Substitutions in a minibinder against a Vibrio G5P family DNA-binding protein

The target is a G5P family DNA-binding protein from Vibrio.

Target sequence: MLVIEVAPEDVKVTTRIIPARGDNPARTVYDQTVLFRMGGRSIIESRLSHDSENDRLEAGLYTLDGSSYQINNFGGAELKKGYQQTIIPLKQAIAPFMNSLK

Starting binder sequence: MEEDLEFMLELFERLGPENARRFARLAEELGLFSAEAHEALASSPGFTPEQAAAFFSVLYAFFADLTPEEWEEDKAKLRRNLERVRRAR

Predicted starting complex, target first:
Amino acid sequence: MLVIEVAPEDVKVTTRIIPARGDNPARTVYDQTVLFRMGGRSIIESRLSHDSENDRLEAGLYTLDGSSYQINNFGGAELKKGYQQTIIPLKQAIAPFMNSLK
Amino acid sequence: MEEDLEFMLELFERLGPENARRFARLAEELGLFSAEAHEALASSPGFTPEQAAAFFSVLYAFFADLTPEEWEEDKAKLRRNLERVRRAR
Repeated sequence: MLVIEVAPEDVKVTTRIIPARGDNPARTVYDQTVLFRMGGRSIIESRLSHDSENDRLEAGLYTLDGSSYQINNFGGAELKKGYQQTIIPLKQAIAPFMNSLK
Repeated sequence: MEEDLEFMLELFERLGPENARRFARLAEELGLFSAEAHEALASSPGFTPEQAAAFFSVLYAFFADLTPEEWEEDKAKLRRNLERVRRAR
């Protein structure tokens, strides 16, 4: 999941109930279908699940914040678990590096 | 949406086709999440590996495997989309 694209028609969410399991109560999630840009022209339609309707993404471009990655034992970056990942506007993620580009 | 399109157009302009291809190749050749790729991109000690990984992910998402012709085509499409959004306001 490299870049998330939300078209204006994709702003809506649908509700889904996750059934209770053991000591975990049933809960409602809010599914939003969006486009994932995986590299170049590789684009995949997929689903984001939100805990609140207010978490739905507005139309725009998004990516993962740097805090969504961790450094492995080989010095490379790996994604954290999904609940530790933070989606931010793409502009916010890369604006600090724009002055480093030549 | 307008601000996102303006920002992406600026990114295209600042990179140019050669740098876009170079960075995408570095991400692919050294591994998208490798420390070597991060060091090759960043000369500044202000980069953390996590921030570099996020940045490489964005560059790879837009520029992986693009030919110069495709890069120009995608830039032109972005410009047209921006104009369309501005006129609808």

Every structure and outcome here is a computed prediction, and none has been tested at the bench.

The first candidate carries A35P, and its predicted binding is stronger than that of the starting design. In helix 3, binder A35 rests on target G75 and shares a backbone hydrogen bond with it, whereas the proline makes no consistent contact here. The contacts don't explain the gain, though proline may stiffen the local backbone. A35P is kept.

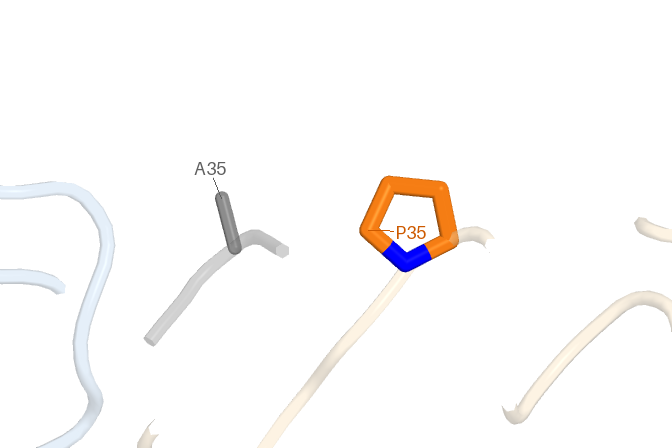
A35P, with the old binder laid onto the new pose, the old side chain gray and the new one orange; target residues, blue in close-ups, are too distant to draw. Here and below, any dashes link polar atoms that lie close in one sampled model; the text goes by what most predictions agree on, which may be fewer bonds.

Variant S57R shows a large loss in predicted affinity. The serine in helix 4 hydrogen-bonds to target Y69, and with arginine the binder has no reliable placement. The long, charged side chain probably cannot fit where a small hydroxyl does.

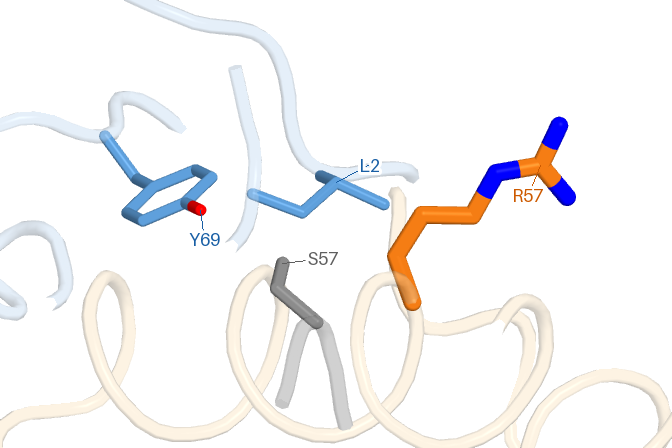
S57R laid onto the earlier pose, with target L2 and Y69.

Once L11A is made, the binder is expected to grip far more loosely than the best design so far. The leucine in helix 1 lies against target M98. Alanine leaves the pose uncertain, presumably because a methyl group is too short to sustain that hydrophobic contact.

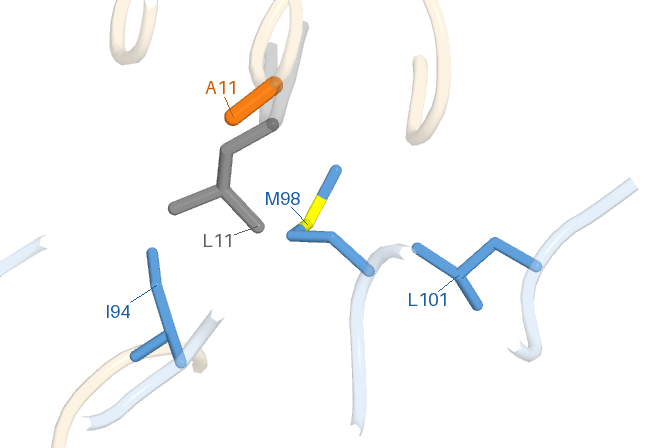
L11A, with target I94, M98 and L101.

F7E is likely a major setback. The ring reaches from helix 1 to target K91, I94, A95 and M98, a mostly nonpolar helical face. No convincing complex forms with glutamate, which suggests that this face needs broad hydrophobic cover.

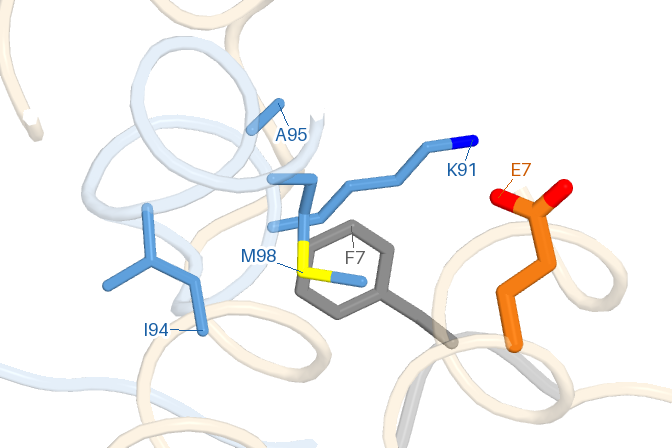
F7E laid onto the earlier pose, with target K91, I94, A95 and M98.

With A54R, modelled binding is much weaker than that of the best design so far. The alanine in helix 4 sits against target Y69, while the arginine variant cannot be placed with confidence. There seems to be too little room for such a large side chain.

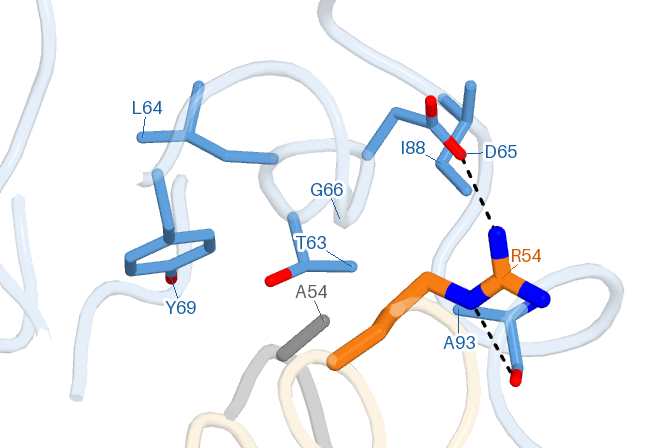
A54R, with target T63, L64, D65, G66, Y69, I88 and A93.

Candidate Y60H brings a steep drop in computed affinity. The helix 4 tyrosine touches target L2 and G39, and its backbone hydrogen-bonds to that of target G40. Histidine could make the same backbone bond, yet the pose becomes unreliable, so the larger, less polar ring probably matters.

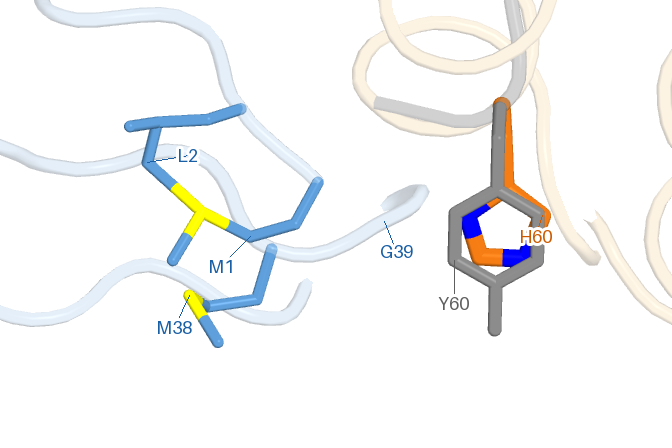
Y60H, with target M1, L2, M38 and G39.

With F33W and E70L made together, the binder is predicted to hold the target far more loosely. Binder F33, in a loop, only grazes target G76 and A77. Binder E70, in helix 5, lies against target R41 and forms a salt bridge and a backbone hydrogen bond with it. The double variant has no dependable pose, and the cause could be the bulkier ring, the lost charge or both.

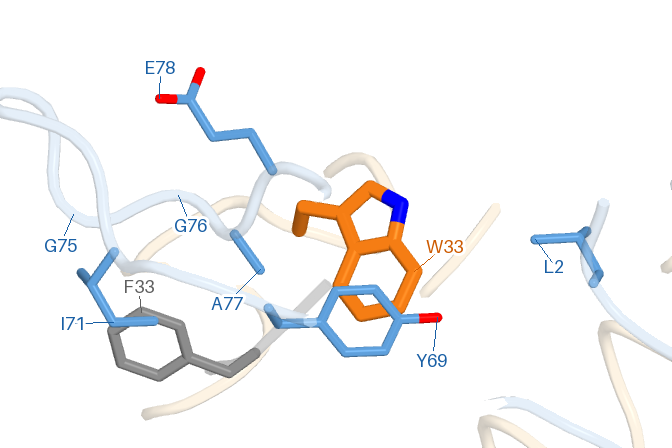
F33W laid onto the earlier pose, with target residues including Y69, G76 and A77.

F7N is likely a large step backward. Asparagine replaces the ring that covers target K91, I94, A95 and M98, and the binding mode again becomes uncertain. Since a neutral amide fares poorly too, the missing ring is a better explanation than glutamate's charge alone.

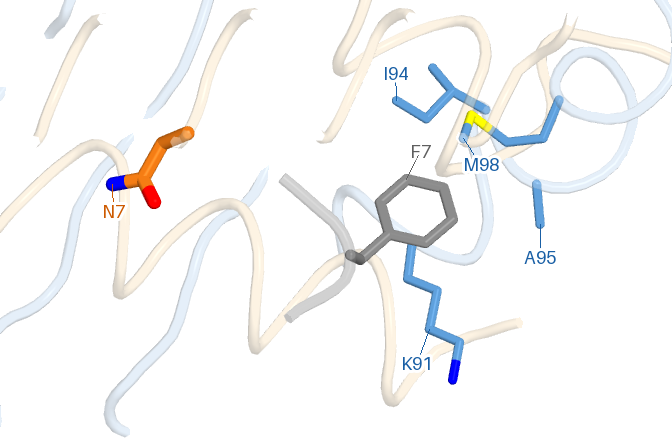
F7N laid onto the earlier pose, with target K91, I94, A95 and M98.

Next is A64M, whose predicted binding is weaker than that of the best design so far. The loop alanine touches target G39, and methionine also reaches target G40. Elsewhere, binder H38 meets target G76 while binder V58 loses target V3. The extra bulk may shift helix 4 away from a more useful contact. A35P remains the only substitution kept.

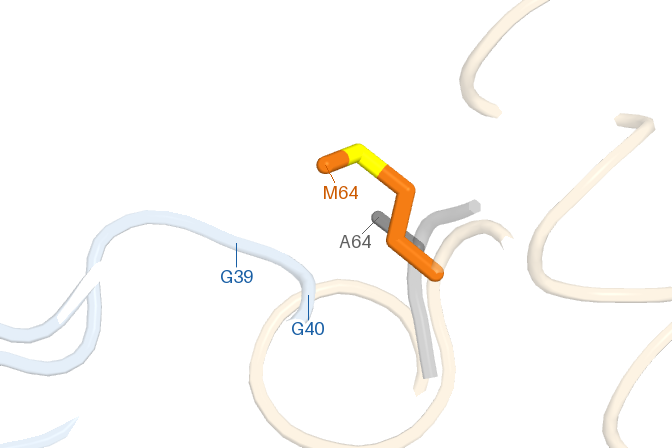
A64M, with target G39 and G40.

The candidate combining E50Q and A54S gains predicted affinity. Both positions are in helix 4. Binder Q50 retains the glutamate's contacts with target G66, Y69 and I71 and adds a hydrogen bond to the Y69 backbone. Binder S54 trades alanine's contact with target Y69 for a hydrogen bond to the backbone of target L64, and binder A61 loses target R37. Neutral polar groups seem to suit this exposed backbone, though neither substitution can be credited alone. Both carry forward.

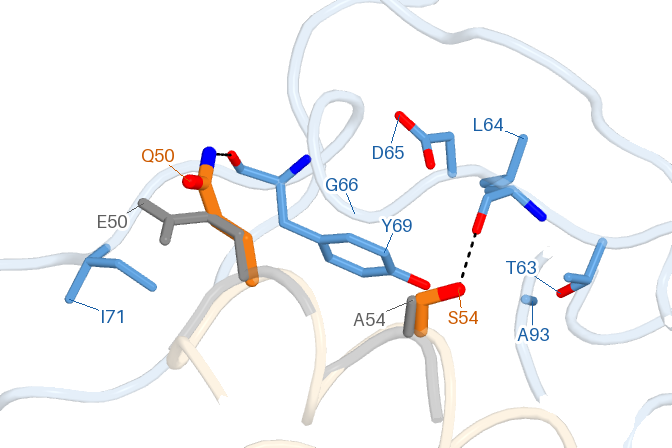
E50Q and A54S, with target residues including L64, G66, Y69 and I71.

Once N19R is added, the modelled grip tightens. The asparagine in helix 2 has no lasting target contact, while the longer arginine just brushes target L101. Its reach may help, although so light a touch is a thin explanation. N19R is kept.

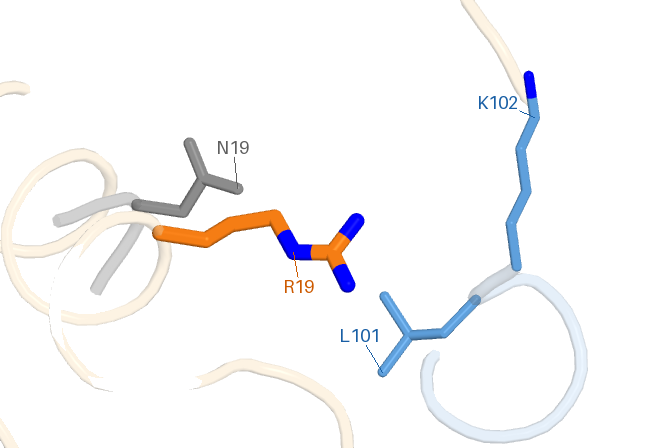
N19R, with target L101 and K102.

F47M is likely an improvement. The loop phenylalanine contacts target P96, F97 and S100, and methionine keeps the latter two. Binder F7 and E10 lose target M98, with F7 gaining target A95. Binder R14 moves its hydrogen bond from the target's M98 backbone to N99, and binder E39 gains a backbone hydrogen bond to target K102. The flexible side chain may let the target's C-terminal stretch settle more favorably. F47M carries forward.

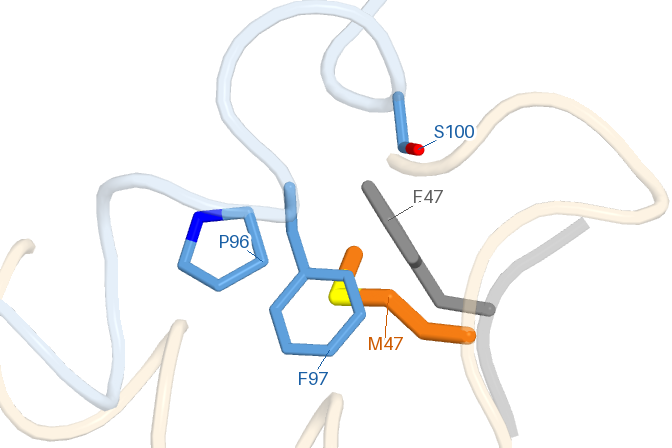
F47M, with target P96, F97 and S100.

For R14G, computed binding is far weaker than that of the best design so far. The helix 1 arginine leans on target M98 and hydrogen-bonds to N99, and glycine does neither. Binder L15 and F23 pick up target L101, but binder E39, L41 and S43 lose their backbone bonds to the target's tail at K102 and S100. Arginine may help position that tail, and glycine may also weaken the helix.

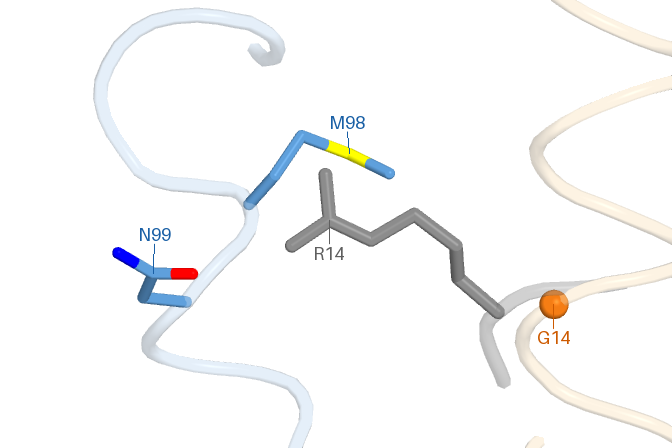
R14G, with target M98 and N99.

Variant P45G loses predicted affinity. The loop proline has no stable target contact, and glycine only skims target F97 and S100. Binder F7, E10 and R14 regain contacts with target M98, but the backbone bonds from binder E39, L41 and S43 to the tail disappear again. Proline plausibly holds the loop in shape for that pairing.

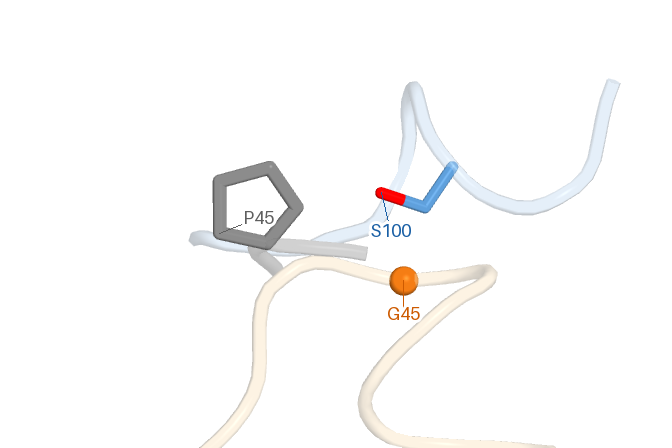
P45G, with the old binder laid onto the new pose and target S100 drawn.

After L41V, the binder is expected to hold on less tightly. This helix 3 position keeps its backbone bond to target K102, and helix 1 gains contacts with target K91 and M98. However, binder D4 leaves target G60, and binder R14 and F33 lose their hydrogen bonds to target N99 and A77, respectively. Beta-branched valine suits helices less well than leucine, so the effect may be indirect.

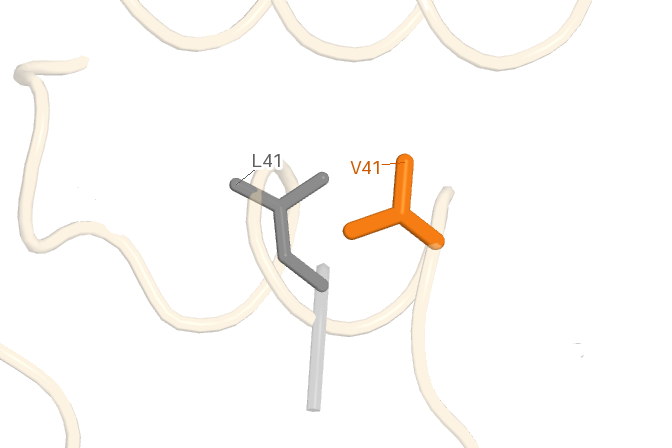
L41V, with the old binder laid onto the new pose and no target residue near enough to draw.

L32P is likely a setback. Neither residue at this loop position steadily touches the target. Binder E10, L15 and R19 gain contacts near the target's C-terminus, but binder L59 loses target L101, and binder Y60 and A61 lose their backbone bonds to target G40. Proline may distort the loop and shift helix 4.

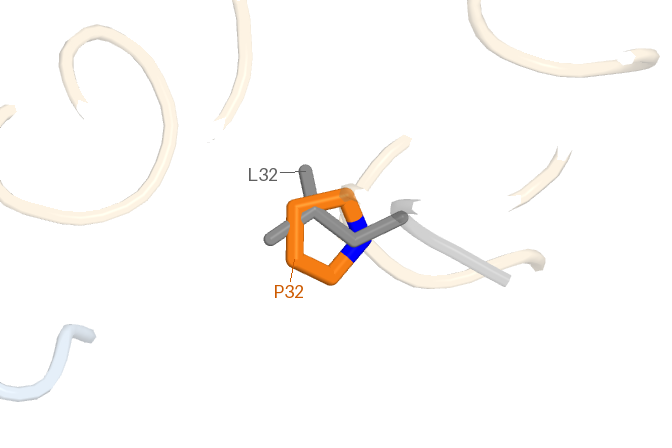
L32P, with no target residue near enough to draw.

With F62L, predicted binding is weaker than that of the best design so far. The helix 4 ring nestles against target V3, R37 and L90, while leucine engages none of them consistently. Binder M8 also loses target L90, and binder Y60 loses target L2 and its bond to target G40. Leucine is hydrophobic but apparently too small to fill this site.

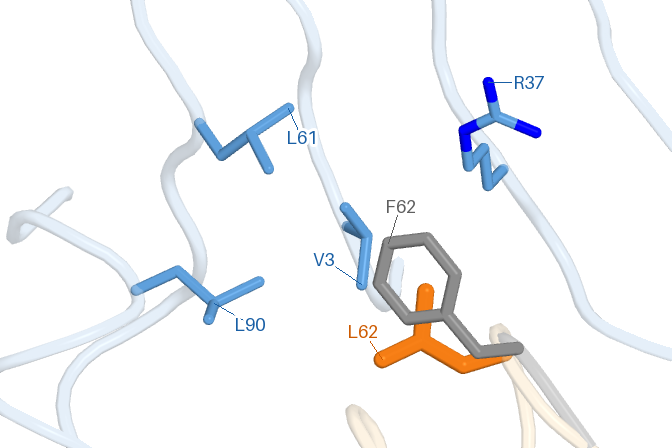
F62L, with target V3, R37, L61 and L90.

The best design overall carries N19R, A35P, F47M, E50Q and A54S. It is predicted to bind far better than the starting design, and its interface is modelled with confidence.

Final binder sequence: MEEDLEFMLELFERLGPERARRFARLAEELGLFSPEAHEALASSPGMTPQQAASFFSVLYAFFADLTPEEWEEDKAKLRRNLERVRRAR

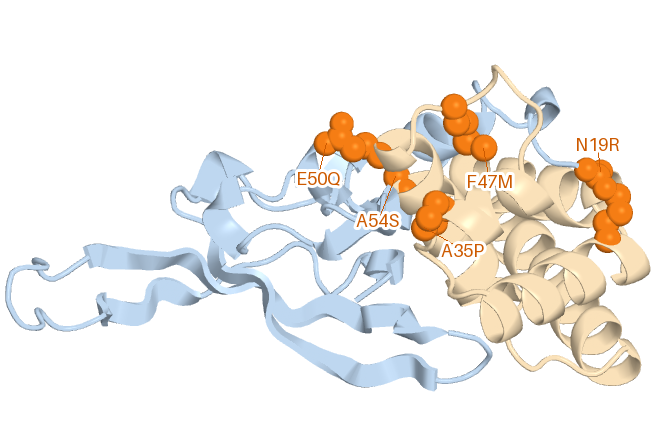
The final complex, with the target pale blue, the binder pale orange and the side chains that differ from the start as orange spheres.

For this target, the predictions favor substantial hydrophobic side chains: binder F7 and L11 against the target helix around I94 and M98, binder Y60 beside target L2 and G39, and binder F62 against target V3, R37 and L90. Methionine is preferred to phenylalanine at binder position 47. Near target L64 and Y69, they favor small residues at binder positions 54 and 57, with Q50 and S54 together bonding to the target backbone. Arginines at binder positions 14 and 19 reach the target's C-terminal end. Acidic binder residues E70, E73 and D74 pair with target R41, although none is tested alone.

The predictions argue against shrinking the hydrophobic anchors or making them polar, and against adding bulk at binder positions 54, 57 or 64. They also disfavor changes that cost backbone hydrogen bonds to target G40, S100 and K102, even from a distance. Proline has to be judged site by site, since it is favored at binder positions 35 and 45 but not at 32.